What makes a binder better against the HTH arsR-type domain-containing protein

The target is the HTH arsR-type domain-containing protein from the Terrabacteria group.

Target sequence: MNRVVLVAKALSDPVRVRMLEMLTQAADEAGAGKPGGMCVCHFVKELGMGQSRVSYHMRVLREAGLVAELQVGKWTYYSLQRYALTGFIRDLEDRLTAAAGE

Starting binder sequence: PLSEEDKELLRVLNKAAKAILKAINDDDSEELKAFKEQFKEFEEFLESFDIDDDEDDEAFAAIYEAVTAIVIKLLRRLLGGDDDDDDDQ

Modelled complex:
């Protein structure tokens, strides 16, 4: 219960959805077996918002399990936790199936 | 019957669906062109009810299923997973 609600709340902001879209595209461009993370500076540039706002939104996403944070030297990178998103979709599908089955 | 936890999930899913639709509508990619008719239908549906209305449990259950299905379809689009669908039929 709390996990599904937590993920749904993280998705309830268009900025965070945009960040996830960017991370999904970065993961797809990296190809199989490669990390697809993005530096925090890319989000600052692309979204035109300050680093503290980006960090706040990323904290919400990380607490929901949707992104992983990695510190490389002095830089912070964020990567998509794809399994958390696909798991959330599966949980929703299971809820629909359970309702149909009684 | 819907628990209070299920009603809370419905409220949050409705908000998530609206947020996802806004992010998609702000995206000008050609990939969304075929999805635009569903966007309009999803927006019209989400605006056709007020979750805070005093609806009975049967109405909530129907709305819950529809909103959940909308969220699933929207998220599958955002994952870029449409390339995993085999279109060479």
């Amino acid at each position: 219960m709390n996990r599904v609600v937590l993920v749904a709340k993280a998705l309830s902001d268009p900025v965070r959805v945009r960040m996830l879209e960017m991370l999904t595209q970065a993961a797809d461009e990296a190809g199989a077996g490669k990390p697809g993370g993005m530096c925090v500076c890319h989000f600052v540039k692309e979204l035109g918002m300050g680093q503290s706002r980006v960090s706040y939104h990323m904290r919400v996403l990380r607490e929901a399990g949707l992104v992983a944070e990695l510190q490389v030297g002095k830089w912070t990178y964020y990567s998509l936790q794809r399994y958390a998103l696909t798991g959330f979709i599966r949980d929703l599908e299971d809820r629909l199936t359970a309702a149909a089955g009684e | 019957p819907l628990s209070e936890e299920d009603k809370e999930l419905l409220r949050v899913l409705n908000k998530a669906a609206k947020a996802i639709l806004k992010a998609i509508n702000d995206d000008d990619s050609e990939e969304l062109k075929a999805f635009k008719e569903q966007f309009k239908e999803f927006e019209e549906f989400l605006e056709s009810f007020d979750i805070d209305d005093d609806e009975d449990d049967e109405a909530f259950a129907a709305i819950y299923e529809a909103v959940t299905a909308i969220v699933i379809k929207l998220l599958r689009r955002l994952l870029g997973g449409d390339d995993d669908d085999d279109d060479d039929q």

Every structure and every effect on binding described here is computed by a prediction model; nothing has been measured in a laboratory.

1. The first design makes two changes to the starting binder, Ile20→Phe in helix 1 and Leu78→Val in helix 3. Ile20 rests on the target's Val17, and Leu78 touches Val17 and Glu21. Should the pair be considered a gain-of-binding variant? No, it is predicted to lose binding, so the starting binder stays the incumbent. Phe20 reaches Leu11 as well as Val17, while the smaller Val78 keeps only Glu21. The shorter side chain may leave a gap by Val17, but the two changes came together and neither can be blamed alone.

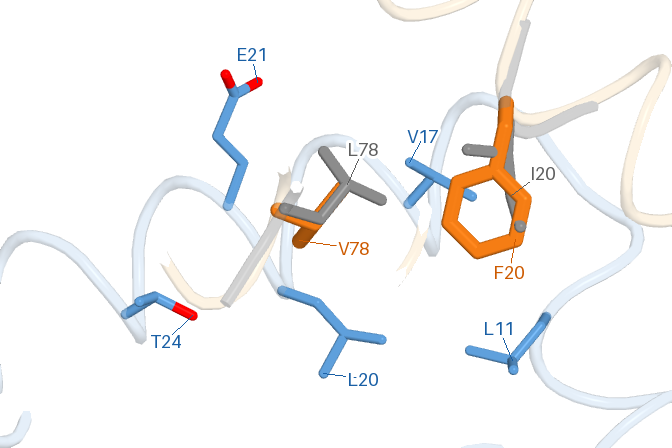
Ile20→Phe and Leu78→Val near the target's Leu11, Val17 and Glu21, with the old side chains gray, the new ones orange and the target's residues blue. In every panel, a dashed line is a polar contact in that particular model; the discussion ignores those that don't recur across predictions.

2. The next design pairs Ala16→Tyr with Ile20→Phe, both in helix 1. Ala16 is small: it sits against the target's Leu11, and its backbone hydrogen-bonds to Ser12. Ile20 again rests on Val17. Is binding better after these changes, or not? Not. It's far worse, by prediction, and the incumbent stands. Tyr16 touches Leu11, Ser12 and Val17, but the backbone hydrogen bonds to Ser12 from positions 16 and 12 are both gone. A likely reason is size: two large rings may be too much for a closely packed stretch of helix.

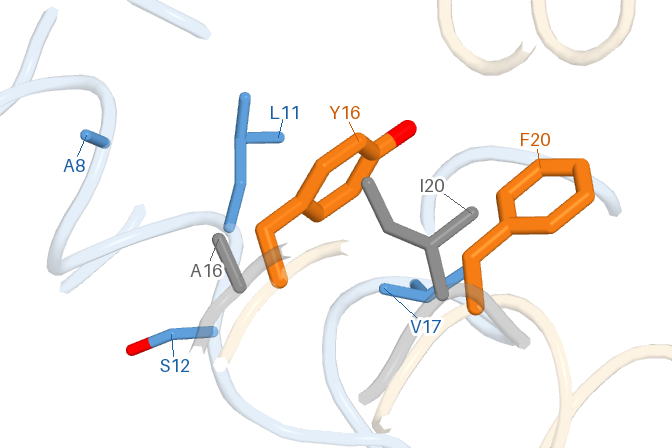
Ala16→Tyr and Ile20→Phe beside the target's Ala8, Leu11, Ser12 and Val17.

3. Ile24→Phe is a single change near the end of helix 1, where Ile24 has no steady contact with the target. Does it do anything to binding at all? Yes, it is predicted to strengthen it, and Phe24 is carried forward in a new incumbent. The ring now lies against the target's Glu21, and the binder's Leu79 gains contact with Arg82. The larger side chain probably helps by covering target surface that isoleucine left untouched.

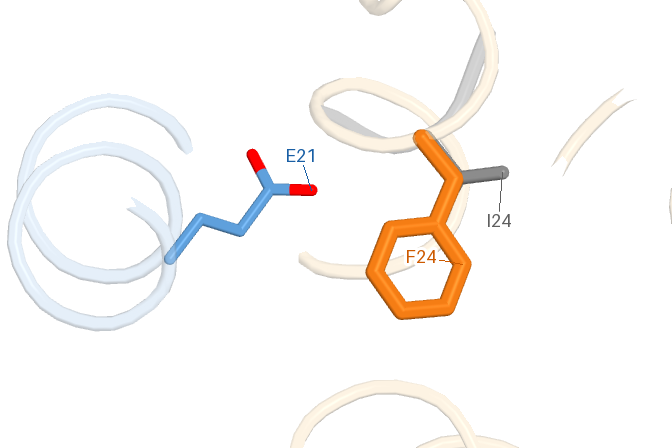
Ile24→Phe beside the target's Glu21.

4. On the incumbent with Phe24, the next design combines Leu13→Gln in helix 1 with Tyr64→Leu in helix 3. Leu13 sits against the target's Leu92, while Tyr64 only grazes Arg95. Should this be considered a gain-of-binding variant? No, the prediction is a loss, and the incumbent is unchanged. Gln13 still touches Leu92, Leu64 touches nothing steadily, and the binder's Glu5 picks up Asn2 and a salt bridge with Arg95. Those polar gains don't rescue the design, perhaps because a polar glutamine suits a leucine neighbor less well than leucine does.

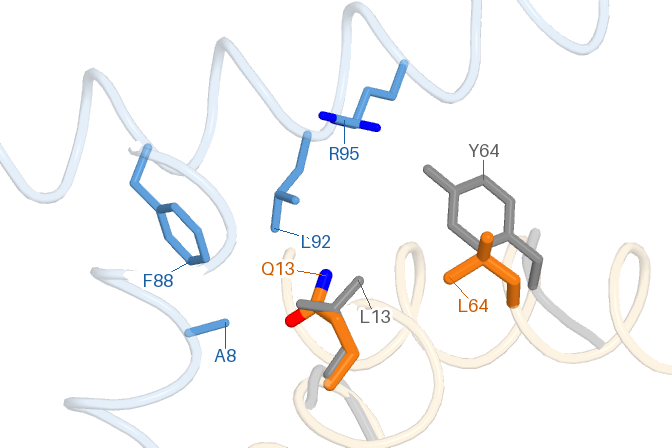
Leu13→Gln and Tyr64→Leu near the target's Ala8, Phe88, Leu92 and Arg95.

5. Here Val12→Ile and Ala16→Val enlarge two neighboring contacts in helix 1. Val12 touches the target's Ala8 and Lys9, Ala16 touches Leu11, and the backbones of both hydrogen-bond to Ser12. Is binding better with the extra bulk, or not? Not. It's predicted to be worse, and the incumbent remains. Ile12 keeps Ala8 and Lys9, and Val16 touches Ala8, Leu11 and Ser12, yet both backbone hydrogen bonds disappear. The added bulk may push the helix slightly out of place, though this pair can't show which change matters more.

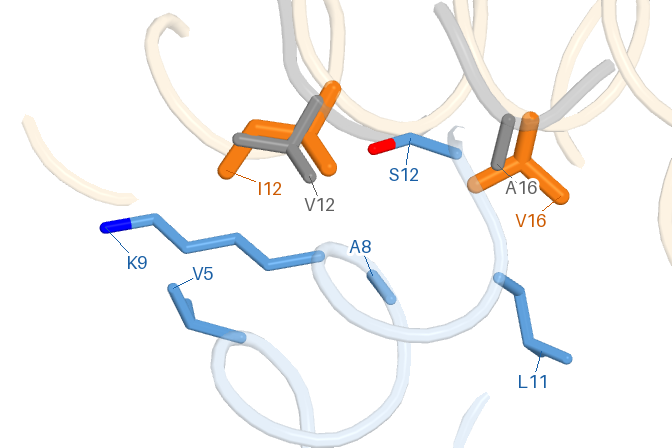
Val12→Ile and Ala16→Val beside the target's Val5, Ala8, Lys9, Leu11 and Ser12.

6. Ala61→Lys puts a long, positively charged side chain in helix 3, where Ala61 has no steady contact with the target. Does it do anything to binding at all? Not really; it's predicted to be neutral, so the incumbent is kept. Lys61 does reach the target, lying against Ala99 and hydrogen-bonding to its backbone. The contacts alone don't explain why this brings no gain.

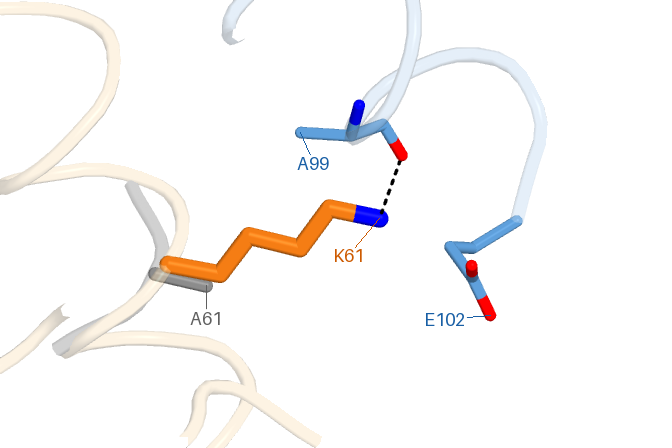
Ala61→Lys near the target's Ala99 and Glu102.

7. Two changes in helix 1 come next, Asp6→Ser and Leu13→Phe. In the incumbent, Asp6 only skims the target's Arg95, and Leu13 sits against Leu92. Should the pair be considered a gain-of-binding variant? No, it is predicted to lose binding by a large margin, and the incumbent stays. Phe13 touches Val4, Ala8 and Leu92, but Leu9 loses Arg95 and Val71 loses Leu92. A ring at position 13 may be too big for its space. Ser6, which has no charge to offer Arg95, could also contribute.

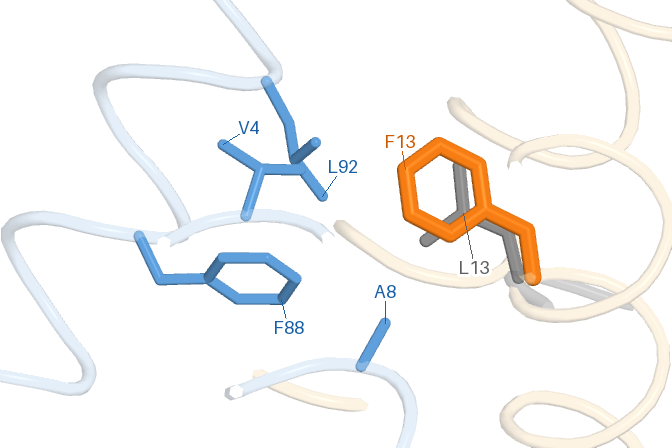
Leu13→Phe beside the target's Val4, Ala8, Phe88 and Leu92.

8. This design joins Pro1→Ser, in the loop at the start of the chain, with Glu65→Met in helix 3. Pro1 has no steady contact, and Glu65 lies against the target's Leu96. Is binding better after these changes, or not? Better, yes, by prediction, and both Ser1 and Met65 are carried forward in a new incumbent. Met65 touches Leu96, Ala99 and Ala100, Ile72 also reaches Leu96, and Ser1 merely brushes Glu102. Replacing a charge with a greasy side chain probably suits this nonpolar patch, although Ser1 was not tested apart from it.

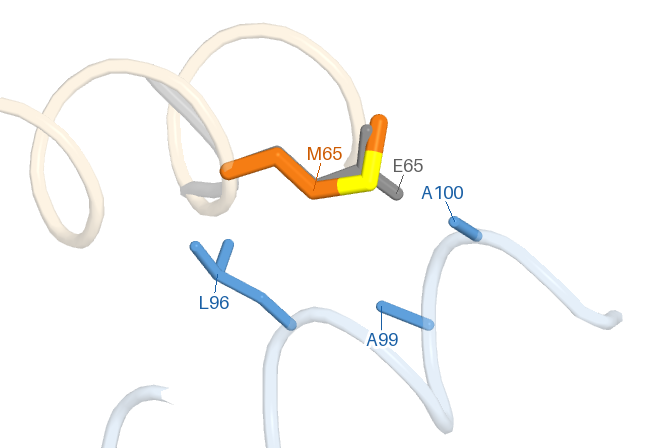
Glu65→Met beside the target's Leu96, Ala99 and Ala100.

9. Ile20→Phe is now tried alone, on the incumbent with Ser1, Phe24 and Met65. Ile20 still rests on the target's Val17. Does the change do anything to binding at all? Yes, it is predicted to weaken it greatly, and Ile20 stays. Phe20 touches Leu11 and Val17, and Glu8 forms a salt bridge with Lys9, but Val71 loses Leu92 and Ile72 loses Leu96. The ring is probably too bulky here, disturbing contacts made by helix 3.

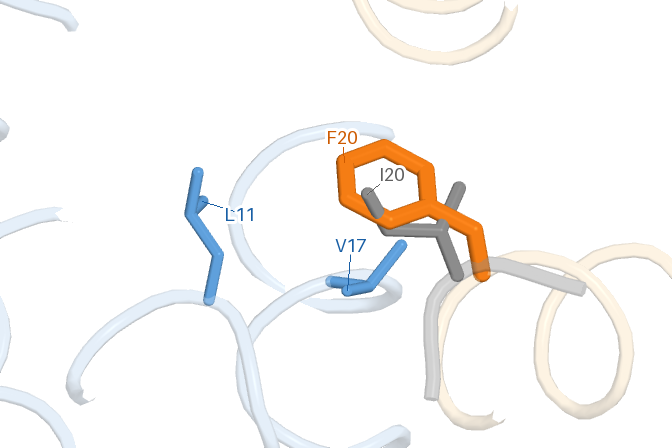
Ile20→Phe beside the target's Leu11 and Val17.

10. Ala16→Val is likewise taken alone. Ala16 touches the target's Leu11 and its backbone hydrogen-bonds to Ser12. Should this small enlargement be considered a gain-of-binding variant? No, it is predicted to lose binding, and Ala16 is kept. Val16 touches Ala8, Leu11 and Ser12, but the backbone hydrogen bonds from positions 12 and 16 are lost, as are Lys15's contact with Ser12 and Val71's with Leu92. Even modest extra bulk seems to cost more than its new contacts return.

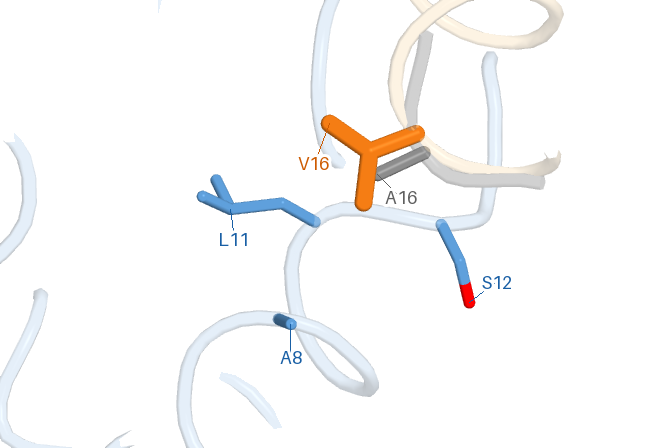
Ala16→Val beside the target's Ala8, Leu11 and Ser12.

11. Ile20→Phe now comes with Phe49→Ile, a loop change at a residue with no steady contact with the target. Ile20 sits against Val17 as before. Is binding better with the two together, or not? Not. The prediction is worse, and the incumbent holds. Phe20 again touches Leu11 and Val17, Val71 again loses Leu92, and Ile49 still touches nothing steadily. The bulk of Phe20 is the likelier problem, since that change also does badly alone.

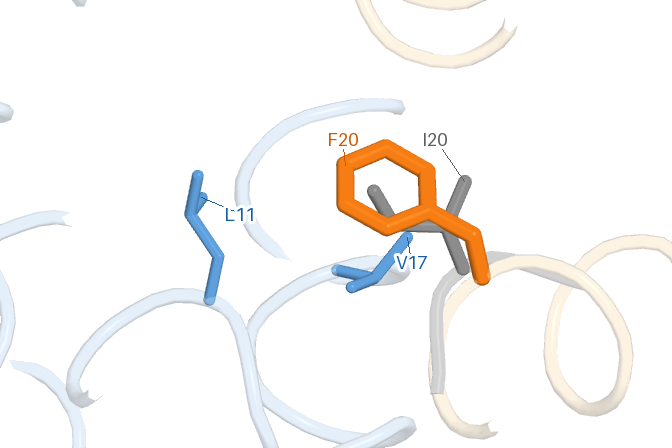
Ile20→Phe beside the target's Leu11 and Val17.

12. Val12→Ile and Ala16→Val return together, this time on the incumbent with Met65. The old residues touch Ala8, Lys9 and Leu11, and both backbones hydrogen-bond to Ser12. Does the pair do anything to binding at all? Yes, it is predicted to weaken it greatly, and the incumbent is unchanged. Ile12 keeps Ala8 and Lys9, and Val16 touches Ala8, Leu11 and Ser12, but both backbone hydrogen bonds vanish and Lys15 loses Ser12. Crowding is again the likely cause, with Val16 already unfavorable by itself.

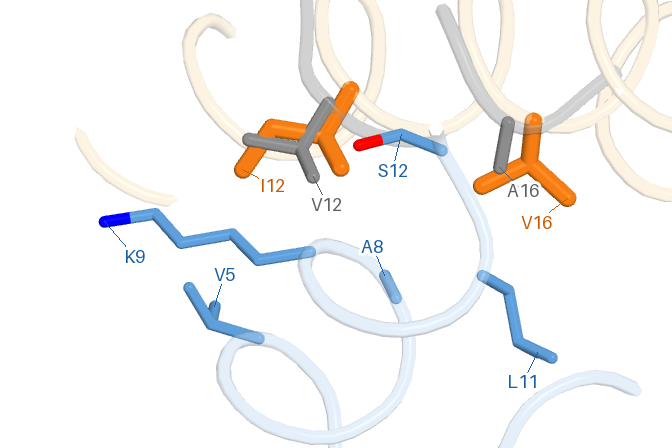
Val12→Ile and Ala16→Val near the target's Val5, Ala8, Lys9, Leu11 and Ser12.

13. The next design pairs Lys33→Asn in helix 2, where Lys33 has no steady contact, with Thr68→Ile in helix 3, where Thr68 touches the target's Leu92 and Leu96. Should it be considered a gain-of-binding variant? No, it is predicted to lose binding, and the incumbent stays. Ile68 touches the same two leucines and Asn33 touches nothing steadily, while Phe24 loses Glu21 and Ile72 loses Leu96. The larger Ile68 may displace its neighbors, but the pair doesn't isolate it.

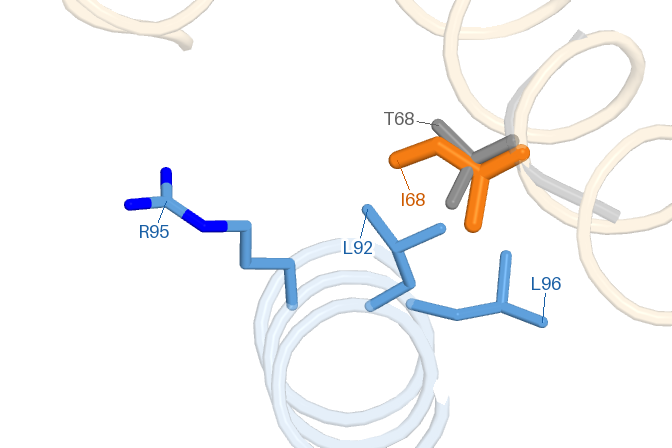
Thr68→Ile beside the target's Leu92, Arg95 and Leu96.

14. Thr68→Ile appears again, now with Ile20→Phe. Thr68 touches Leu92 and Leu96, and Ile20 touches Val17. Is binding better with this combination, or not? Not. It's worse, by prediction, and neither change is kept. Ile68 holds the same leucines and Phe20 adds Leu11, but Ile72 loses Leu96 and Leu75 loses Leu11. Phe20's bulk is enough to account for a loss, so Ile68's share remains unclear.

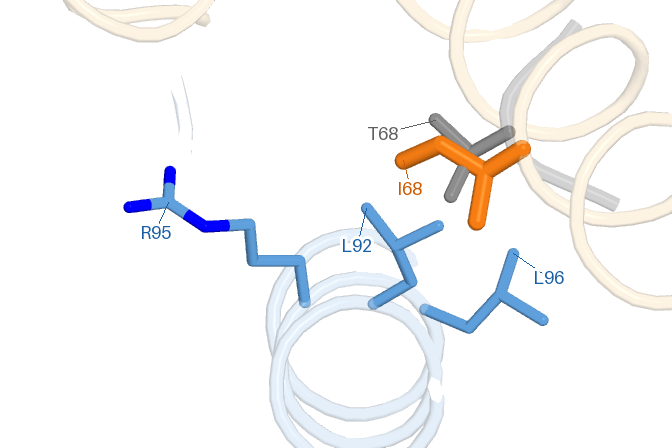
Thr68→Ile beside the target's Leu92, Arg95 and Leu96.

15. Glu8→Leu in helix 1 is joined with Leu75→Ile in helix 3. Glu8 lightly touches the target's Val5 and Lys9, and Leu75 sits among Leu11, Phe88 and Ile89. Does this do anything to binding at all? Yes, it is predicted to weaken it greatly, and the incumbent remains. Ile75 keeps its contacts and adds Leu85, while Leu8 only grazes Val5. Losing a negative charge near Lys9 may hurt, but the contacts don't fully explain so large a drop.

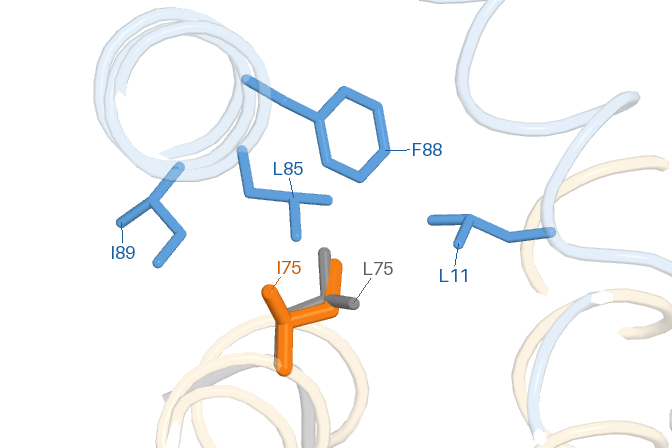
Leu75→Ile beside the target's Leu11, Leu85, Phe88 and Ile89.

16. This design changes two neighbors in helix 1, Lys15→Asn and Ala16→Val. Lys15 lies against the target's Ser12, and Ala16 touches Leu11 while its backbone hydrogen-bonds to Ser12. Should the pair be considered a gain-of-binding variant? No, it is predicted to lose binding by a large margin, and the incumbent stands. Asn15 hardly meets Ser12, Val16 touches Ala8, Leu11 and Ser12, and the backbone hydrogen bonds from positions 12 and 16 are gone. The shorter Asn15 may add to the cost already seen with Val16.

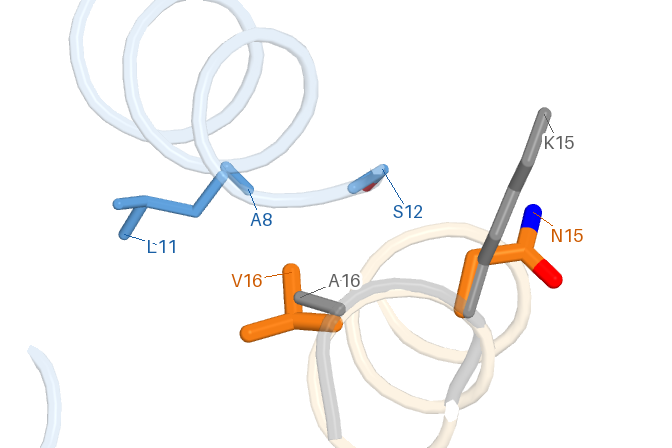
Lys15→Asn and Ala16→Val beside the target's Ala8, Leu11 and Ser12.

The overall best is therefore the design with Pro1→Ser, Ile24→Phe and Glu65→Met, predicted to bind better than the starting binder.

Final binder sequence: SLSEEDKELLRVLNKAAKAILKAFNDDDSEELKAFKEQFKEFEEFLESFDIDDDEDDEAFAAIYMAVTAIVIKLLRRLLGGDDDDDDDQ

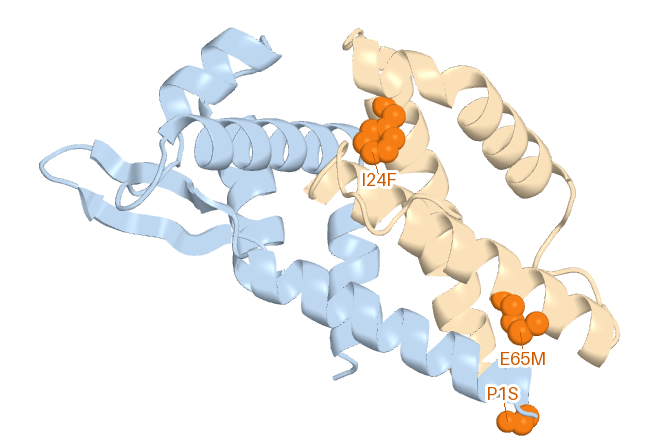
The whole final complex, with the target pale blue, the binder pale orange and the side chains that differ from the start shown as orange spheres.

What does this target want from a binder? The predictions favor two helices that meet it with mostly nonpolar side chains of well-judged size. In helix 1, position 16 wants to stay small: alanine lets the backbone bond to Ser12, and valine is predicted to be worse even alone. Position 20 favors isoleucine against Val17, since phenylalanine loses in every design that carries it. Leucine at 13 is favored over glutamine or phenylalanine, and valine at 12 over isoleucine, though those replacements were only tried alongside other changes. Position 24 has room for an aromatic ring beside Glu21, the clearest single gain.

In helix 3, position 65 favors a long nonpolar side chain against Leu96, Ala99 and Ala100, with the small doubt that Ser1 arrived with it. Leu75 and Thr68 are best left alone until their replacements are tested singly. At the edges, Asp6 and Arg76 form salt bridges with Arg95 and Glu93 in the final model, so opposite charges belong there. The main thing to avoid is added bulk where helix 1 already fits closely: new contacts there don't make up for lost backbone hydrogen bonds or disturbed neighbors.